# Binder replacements against a nuclear transport factor 2 family protein

The target is a nuclear transport factor 2 family protein from Sphingomonadales.

Target sequence: MGRQETALMVLGEIKTGAIDPARFEPDGIWWSNAGFSLSIAEFNGLLGLLHEQTEAGIAVTPGRVLEVDDTVVIEATSHAMLRNGTRYDNRYAFLFRFEDEVLSEVREYSDTAHVFQTFDLQT

Starting binder sequence: SEIREALRKGADKVDNGGDVSAKEMREIVRIAKKDKAEARRIAKELMEENPGKPSQQFLPPVLTLINLP

Predicted starting complex, target first:
């Protein structure tokens, strides 16, 4: 499976509430432009919390796909309807960094304030 | 306290344009789990002290993580 196909599969798995950790190196990370990185297990914990609040998951729609060297860049949008009746819509740039055909890092640039304004993070 | 030091260290790092690594986040969460109510109180104080700062988006995920199994 090619690098672009792998990156697109990861984005598609967001709708299910968990991404497949096997696509990543053991030390693979997910970085947020809020300034922190998580292990894939911790990322899935947070994603699962968000997913449980949605009617049908967060649907990510990829747009422009670029690949340079070991990195795939995907612009995207997302949409979800929350069970409390609120809508969630976000915009992204994702940078998927590979070691060979295995992901080492995803860098997520998004409207991080919108997540907190929409979802109950149980803070 | 140990919890205050851990949370402030992470918050200060992001507020100064740095990144909290996955290992650092795990350690912050481990320390904060020692007293979740105190961690919540301190995080909210830090957010109130620093309105408009990047730590506004950093601290809530920490509080979410301490509540996960």
């Amino acid at each position: 499976m090619g690098r672009q196909e792998t990156a697109l599969m990861v984005l598609g798995e967001i709708k299910t509430g968990a991404i497949d950790p096997a696509r990543f190196e053991p030390d693979g990370i997910w970085w947020s432009n809020a300034g922190f990185s998580l292990s894939i297990a911790e990322f899935n914990g947070l994603l699962g919390l968000l997913h449980e609040q949605t009617e049908a998951g967060i649907a990510v729609t990829p747009g422009r796909v670029l690949e340079v060297d070991d990195t795939v860049v995907i612009e995207a949008t997302s949409h979800a309807m929350l069970r409390n009746g609120t809508r969630y819509d976000n915009r992204y740039a994702f940078l998927f960094r590979f070691e060979d055909e295995v992901l080492s890092e995803v860098r997520e640039y998004s409207d991080t304030a919108h997540v907190f304004q929409t979802f109950d993070l149980q803070t | 306290s140990e919890i205050r030091e851990a949370l402030r260290k992470g918050a200060d790092k992001v507020d100064n344009g740095g990144d909290v690594s996955a290992k650092e986040m795990r350690e912050i969460v481990r320390i904060a789990k020692k007293d979740k109510a105190e961690a919540r109180r301190i995080a909210k104080e830090l957010m109130e002290e620093n309105p408009g700062k990047p730590s506004q988006q950093f601290l809530p995920p920490v509080l979410t993580l301490i509540n996960l199994p």

All structures and binding effects here are computed predictions, not experimental measurements.

## Helix 4 and the binder's loops

The first variant makes the binder replacements K23S/K44Y/Q57F. K23 has no stable contact, K44 grazes target T123, and Q57 rests against target T112, A113 and F116. The variant outperforms the start in silico and becomes the parent sequence, on which further replacements are made. Y44 hydrogen-bonds to target T123, S23 stays free, and F57 keeps the glutamine's partners. An aromatic ring plausibly suits this largely nonpolar patch, although no replacement is isolated.

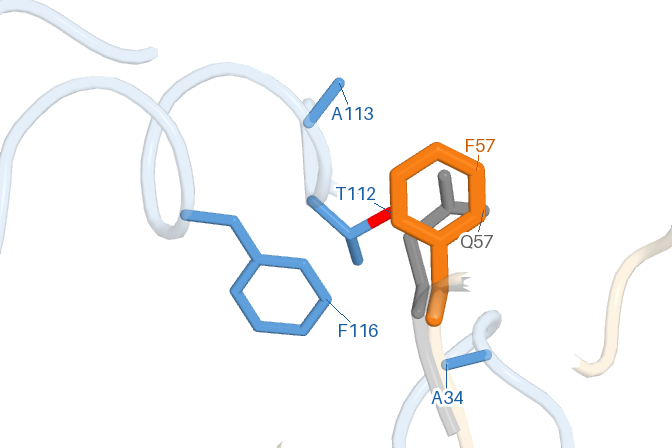
Q57F beside target A34, T112, A113 and F116, with the old side chain gray, the new one orange and target residues blue. Dashes in these pictures mark polar contacts in a single prediction; a bond that most other predictions lack is treated as absent in the text.

In V20M/F58L/N67Q, the original V20 pairs its backbone with target G35 and S37, V20 and F58 both touch target F36, and N67 hydrogen-bonds to the backbone of target Q122. The predicted effect is strongly negative. M20 and L58 keep those contacts and Q67 moves to target T123, but V14 and D19 lose their packing against target G35 and W31. The new shapes may fit the target's strands less closely.

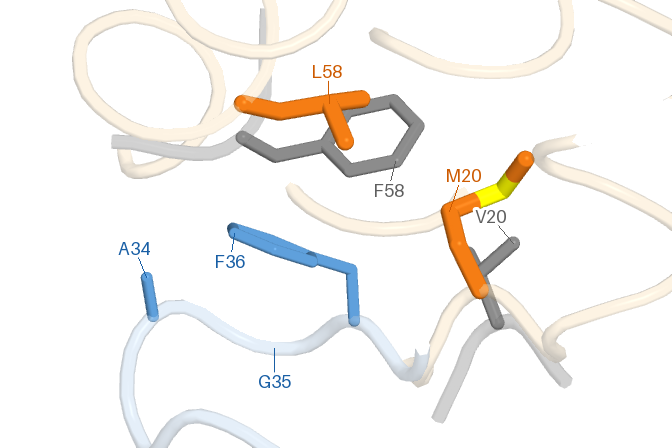
V20M and F58L near target A34, G35 and F36.

K36P/F57G/T64V replaces K36, which has no lasting contact, F57 on the target's T112/A113/F116 patch, and T64, which meets target L46 and hydrogen-bonds to the backbone of target L121. This is a much poorer predicted binder. V64 lies against target L46, L49 and L121, while G57 only skims the surface. Losing the ring is a likely cost, and glycine and proline may also weaken their helices.

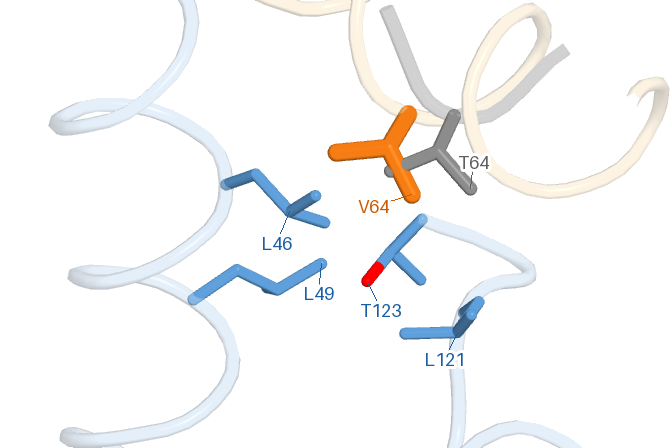
T64V with target L46, L49, L121 and T123.

L68H changes a loop residue that sits against target G45. By the model, the variant is far less likely to bind. H68 instead hydrogen-bonds to target Q122, and binder P60 leaves target F116. The new bond apparently does not compensate for uncovering the target's helix at G45.

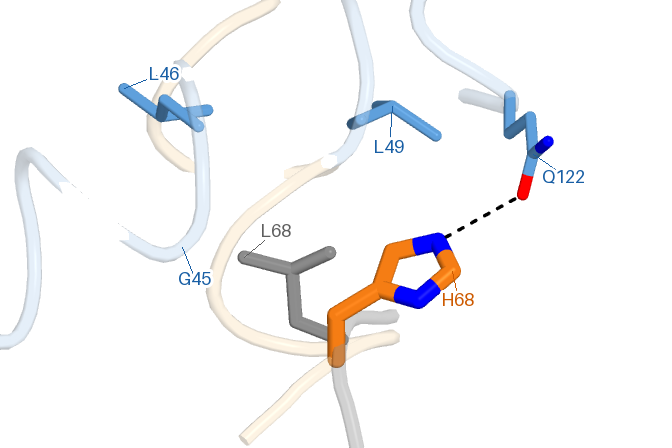
L68H with target G45, L46, L49 and Q122.

V20L alters the loop residue that pairs with the target's strand and touches target F36. It underperforms the parent sequence by a wide margin in silico. The backbone hydrogen bonds survive, but L20 loses target F36 and binder M25 loses target L38. Valine's compact, β-branched shape probably fits here in a way that leucine's does not.

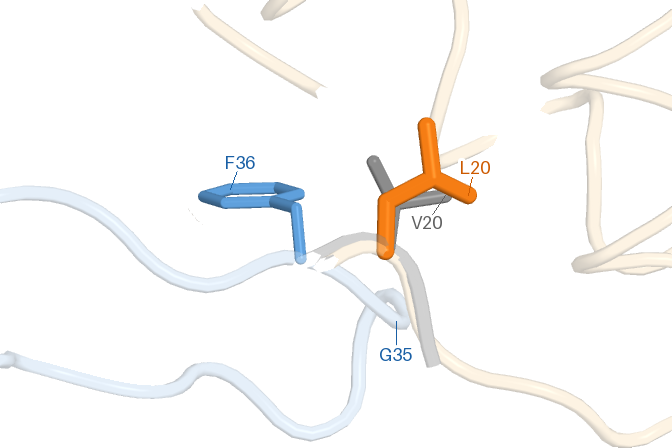
V20L beside target G35 and F36.

F57L puts an aliphatic side chain in place of the ring lying on target T112, A113 and F116. The replacement is predicted to be severely damaging. No reliable bound arrangement emerges, so new contacts cannot be read, but hydrophobicity alone seems insufficient at this position.

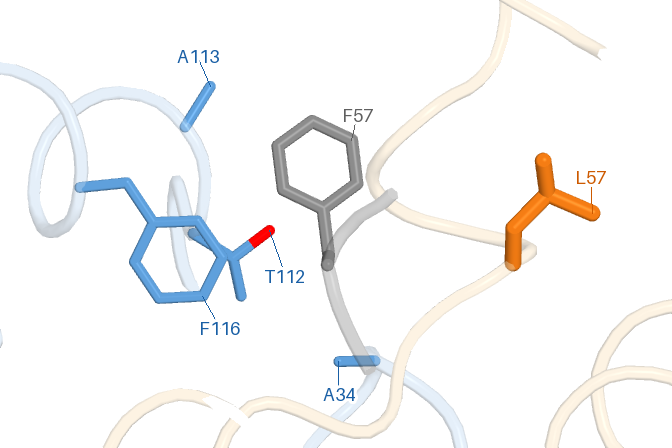
F57L laid onto the parent pose, near target A34, T112, A113 and F116.

V20I/A22F/T64A changes the strand-pairing valine, the helix 2 alanine on target S37 and L38, and the threonine contacting target L46 and L121. Predicted binding is much poorer. F22 additionally reaches target I29 and S39, but I20 loses target F36 and the backbone bond to target S37, and A64 only brushes the nearby leucines. Weaker pairing and reduced packing could both contribute.

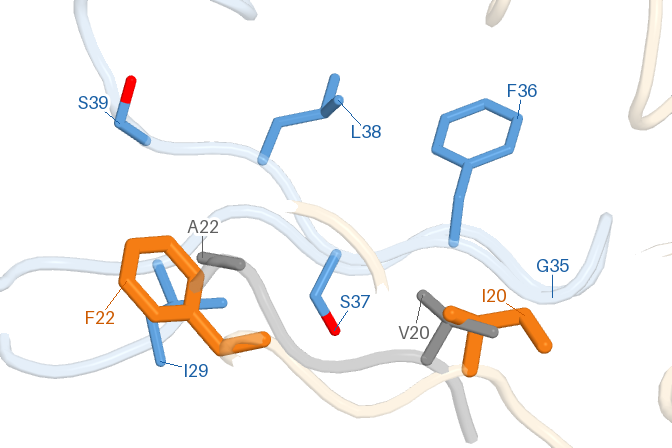
A22F and V20I with target I29 and G35 through S39.

V20Y introduces an aromatic residue where valine meets target G35, F36 and S37. The predicted effect is large and negative, and the binder cannot be placed with confidence. Tyrosine may be too bulky to let the two backbones pair.

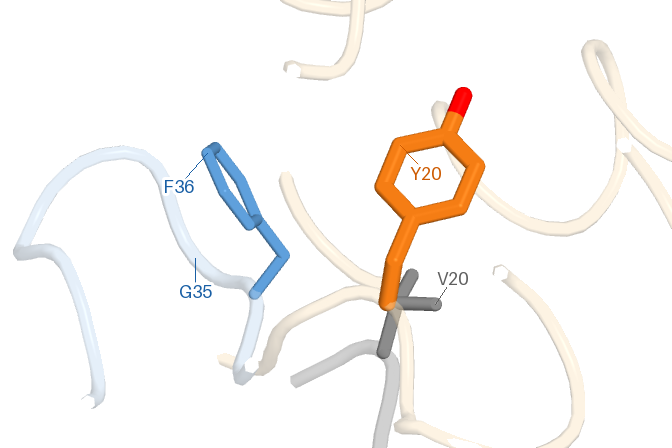
V20Y superimposed on the parent pose, beside target G35 and F36.

P61E replaces a helix 4 proline that touches target F36 and F116. The variant is far less likely to bind, by the model, and has no dependable pose. A plausible cause is the cost of burying a carboxylate between two phenylalanines.

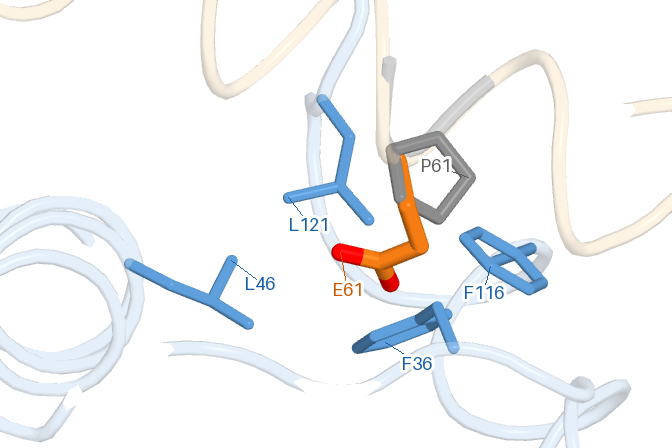
P61E among target F36, L46, F116 and L121.

N67Q, now alone, lengthens the amide that hydrogen-bonds to the backbone of target Q122. It underperforms badly in silico. The complex is too uncertain to interpret, and the contacts do not explain so large an effect from one added methylene.

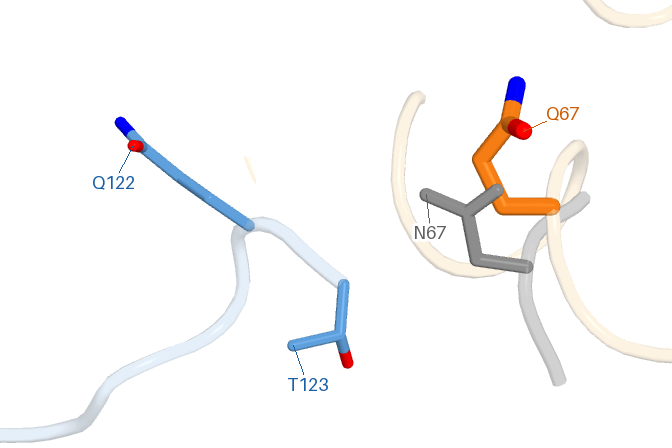
N67Q near target Q122 and T123.

## Helices 2 and 3 and their neighbors

D12E/A22F/P60I involves D12, which has no regular partner, A22 on target S37 and L38, and P60 on target F116. The combination is predicted to be highly damaging and yields no trustworthy pose. Both variants containing F22 fare poorly, but neither separates it from its companions.

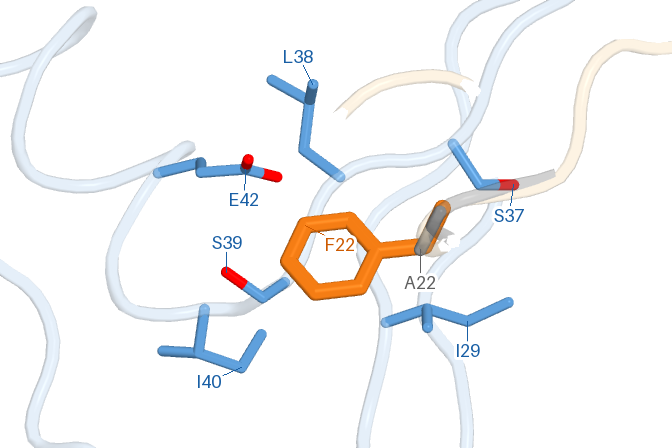
A22F laid onto the parent pose, with target I29, S37 through I40, and E42.

Before the replacements S21Q/M25F/L65A, S21 grazes target S37, M25 lies across target F36 and L38, and L65 contacts target L46. The result is a far poorer predicted binder. The binder shifts: F25 meets target F36 and S37, Q21 and A65 make no persistent contact, and D19 releases target W31. A new salt bridge from binder R26 to target E42 appears unable to offset the disrupted packing.

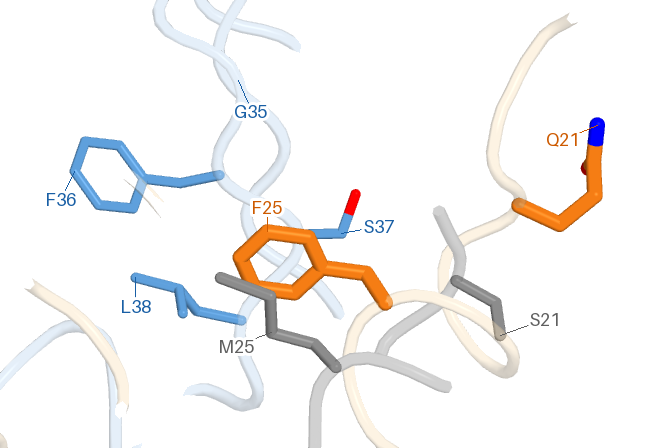
M25F and S21Q along target G35 through L38.

A22R/Y44D/L65E places charges at A22, which touches target S37 and L38, Y44, which hydrogen-bonds to target T123, and L65, which touches target L46. The predicted effect is sharply negative, with no well-defined complex. Charge beside the target's leucines may be unfavorable, though the individual effects are unresolved.

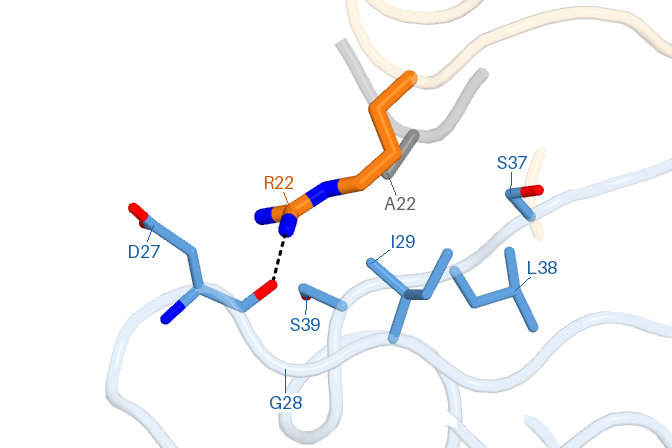
A22R near target D27 through I29 and S37 through S39.

D19V/P60F/L65I replaces the hydrogen-bonding partner of target W31 and the residues resting on target F116 and L46, respectively. This variant greatly underperforms in silico, and its placement is uncertain. The lost polar group at 19 or β-branching at helical position 65 might contribute, but no single replacement can be blamed.

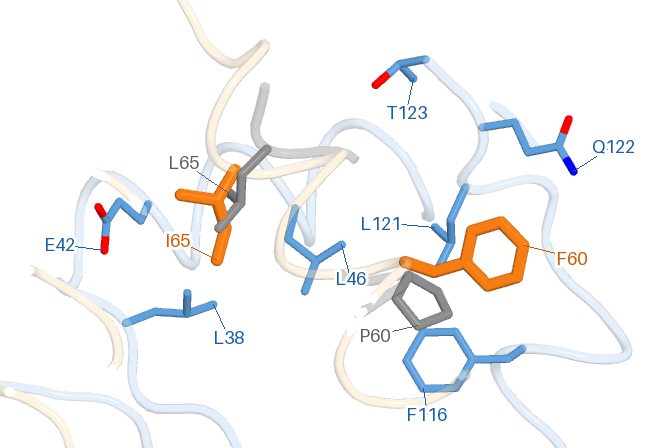
P60F and L65I with target L38, E42, L46, F116 and L121.

R40Q changes a helix 3 arginine that leans on target T123 and hydrogen-bonds to its backbone. It is predicted to be tolerated, with about the same outcome as the parent sequence, and is not carried forward. Q40 retains the hydrogen bond without the packing, suggesting that arginine's charge and length are dispensable.

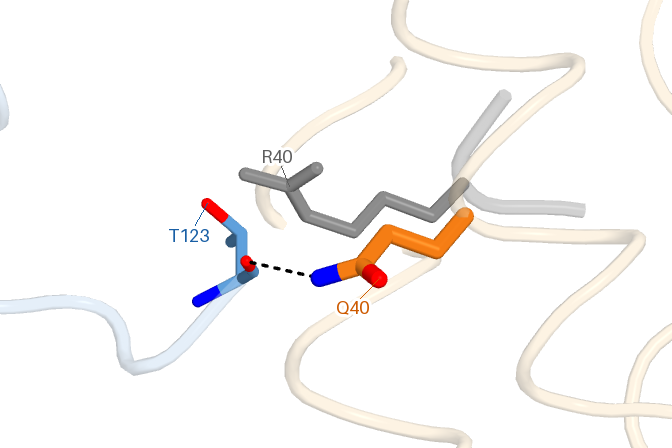
R40Q beside target T123.

## Helix 4 and the C-terminal loop

P61V/T64V/L68Q is made on a parent sequence still carrying only K23S/K44Y/Q57F. P61 touches target F36 and F116, T64 contacts target L46 and L121, and L68 covers target G45. The combination is predicted to be advantageous and becomes the parent sequence. V61 and Q68 retain target F36 and G45, respectively, while V64 trades a hydrogen bond for nonpolar contact with target L46, L49 and L121. Binder P54 and F57 also gain target A34, although P60 loses target F116. Valine may suit the leucine-rich surface, but T64V also occurs in a much poorer variant and cannot be credited alone.

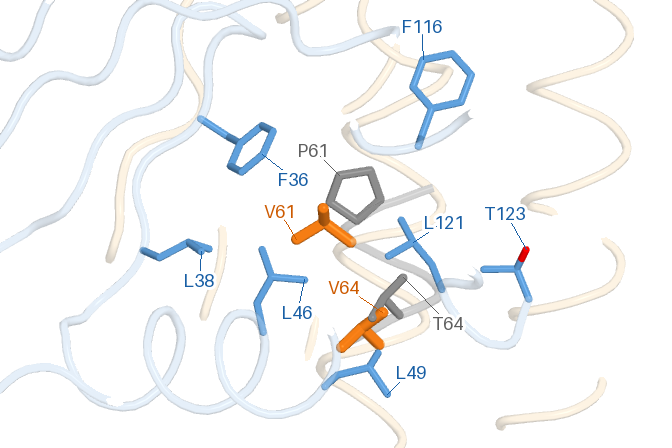
T64V and P61V among target F36, L38, L46, L49, F116 and L121.

N67R replaces an asparagine that no longer has a consistent target contact. The predicted effect is neutral, and the parent sequence is kept. R67 lies against target T123 and hydrogen-bonds to it, but such bonds at an exposed chain end may add little.

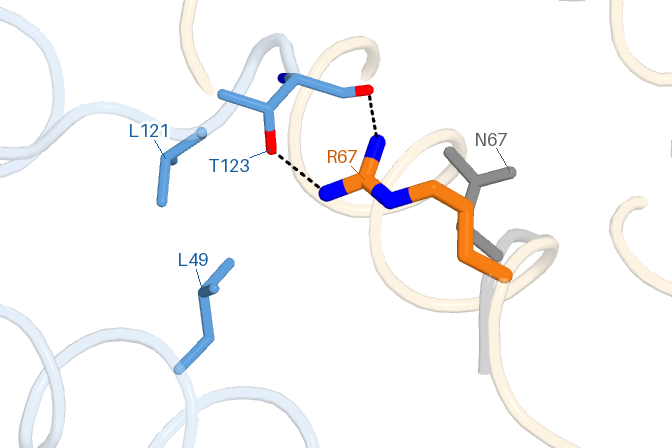
N67R with target L49, L121 and T123.

P60F, this time alone, replaces a proline that now rests on target L121. The variant is a better predicted binder and is retained. F60 spans target F116 and L121. Binder Y44 and L63 take over from F57 and V64 in contacting target L121, and V61 reaches target L38. The ring probably fills this hydrophobic region more fully, so the earlier result with D19V/P60F/L65I likely reflects the accompanying replacements or the different parent sequence.

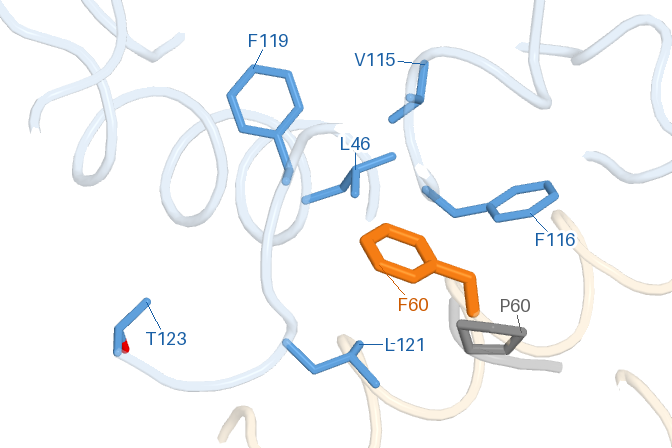
P60F among target L46, V115, F116, F119, L121 and T123.

## The whole interface

The best design carries K23S/K44Y/Q57F/P60F/P61V/T64V/L68Q. It far outperforms the start in silico, and its interface is predicted with confidence.

Final binder sequence: SEIREALRKGADKVDNGGDVSASEMREIVRIAKKDKAEARRIAYELMEENPGKPSQFFLFVVLVLINQP

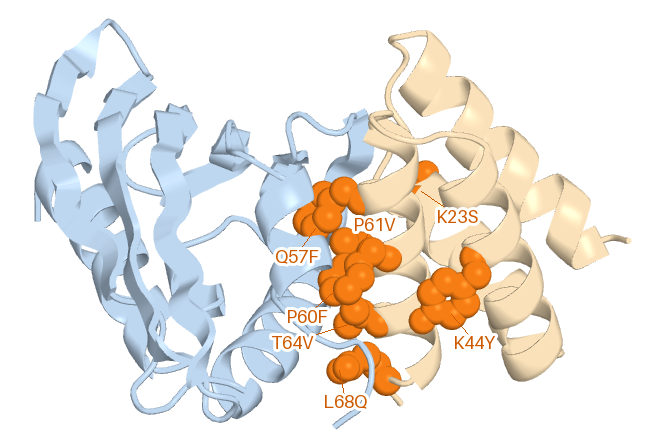
The final complex, with the target pale blue, the binder pale orange and side chains that differ from the start as orange spheres.

The predictions favor a binder that combines backbone pairing with a broad nonpolar face. Binder position 20 pairs with target G35 and S37 and prefers valine against target F36. Around it, the best design retains D19 for a hydrogen bond to target W31, a small A22, and M25 and F58 on target F36.

On helix 4, the predictions favor phenylalanine at 57 and 60, both meeting target F116. Compact nonpolar residues at 61 and 64 together cover target F36, L38, L46 and L49, although these valines are supported only jointly with Q68. Leucine is kept at 65, and either leucine or glutamine at 68 maintains contact with target G45.

The predictions argue against larger residues at 20, removal of the ring at 57, histidine at 68, and charge on the hydrophobic face, particularly at 61. Glutamine at 67 is also disfavored, for unclear reasons, while the extra hydrogen bonding of R67 to the target's C-terminus brings no predicted gain.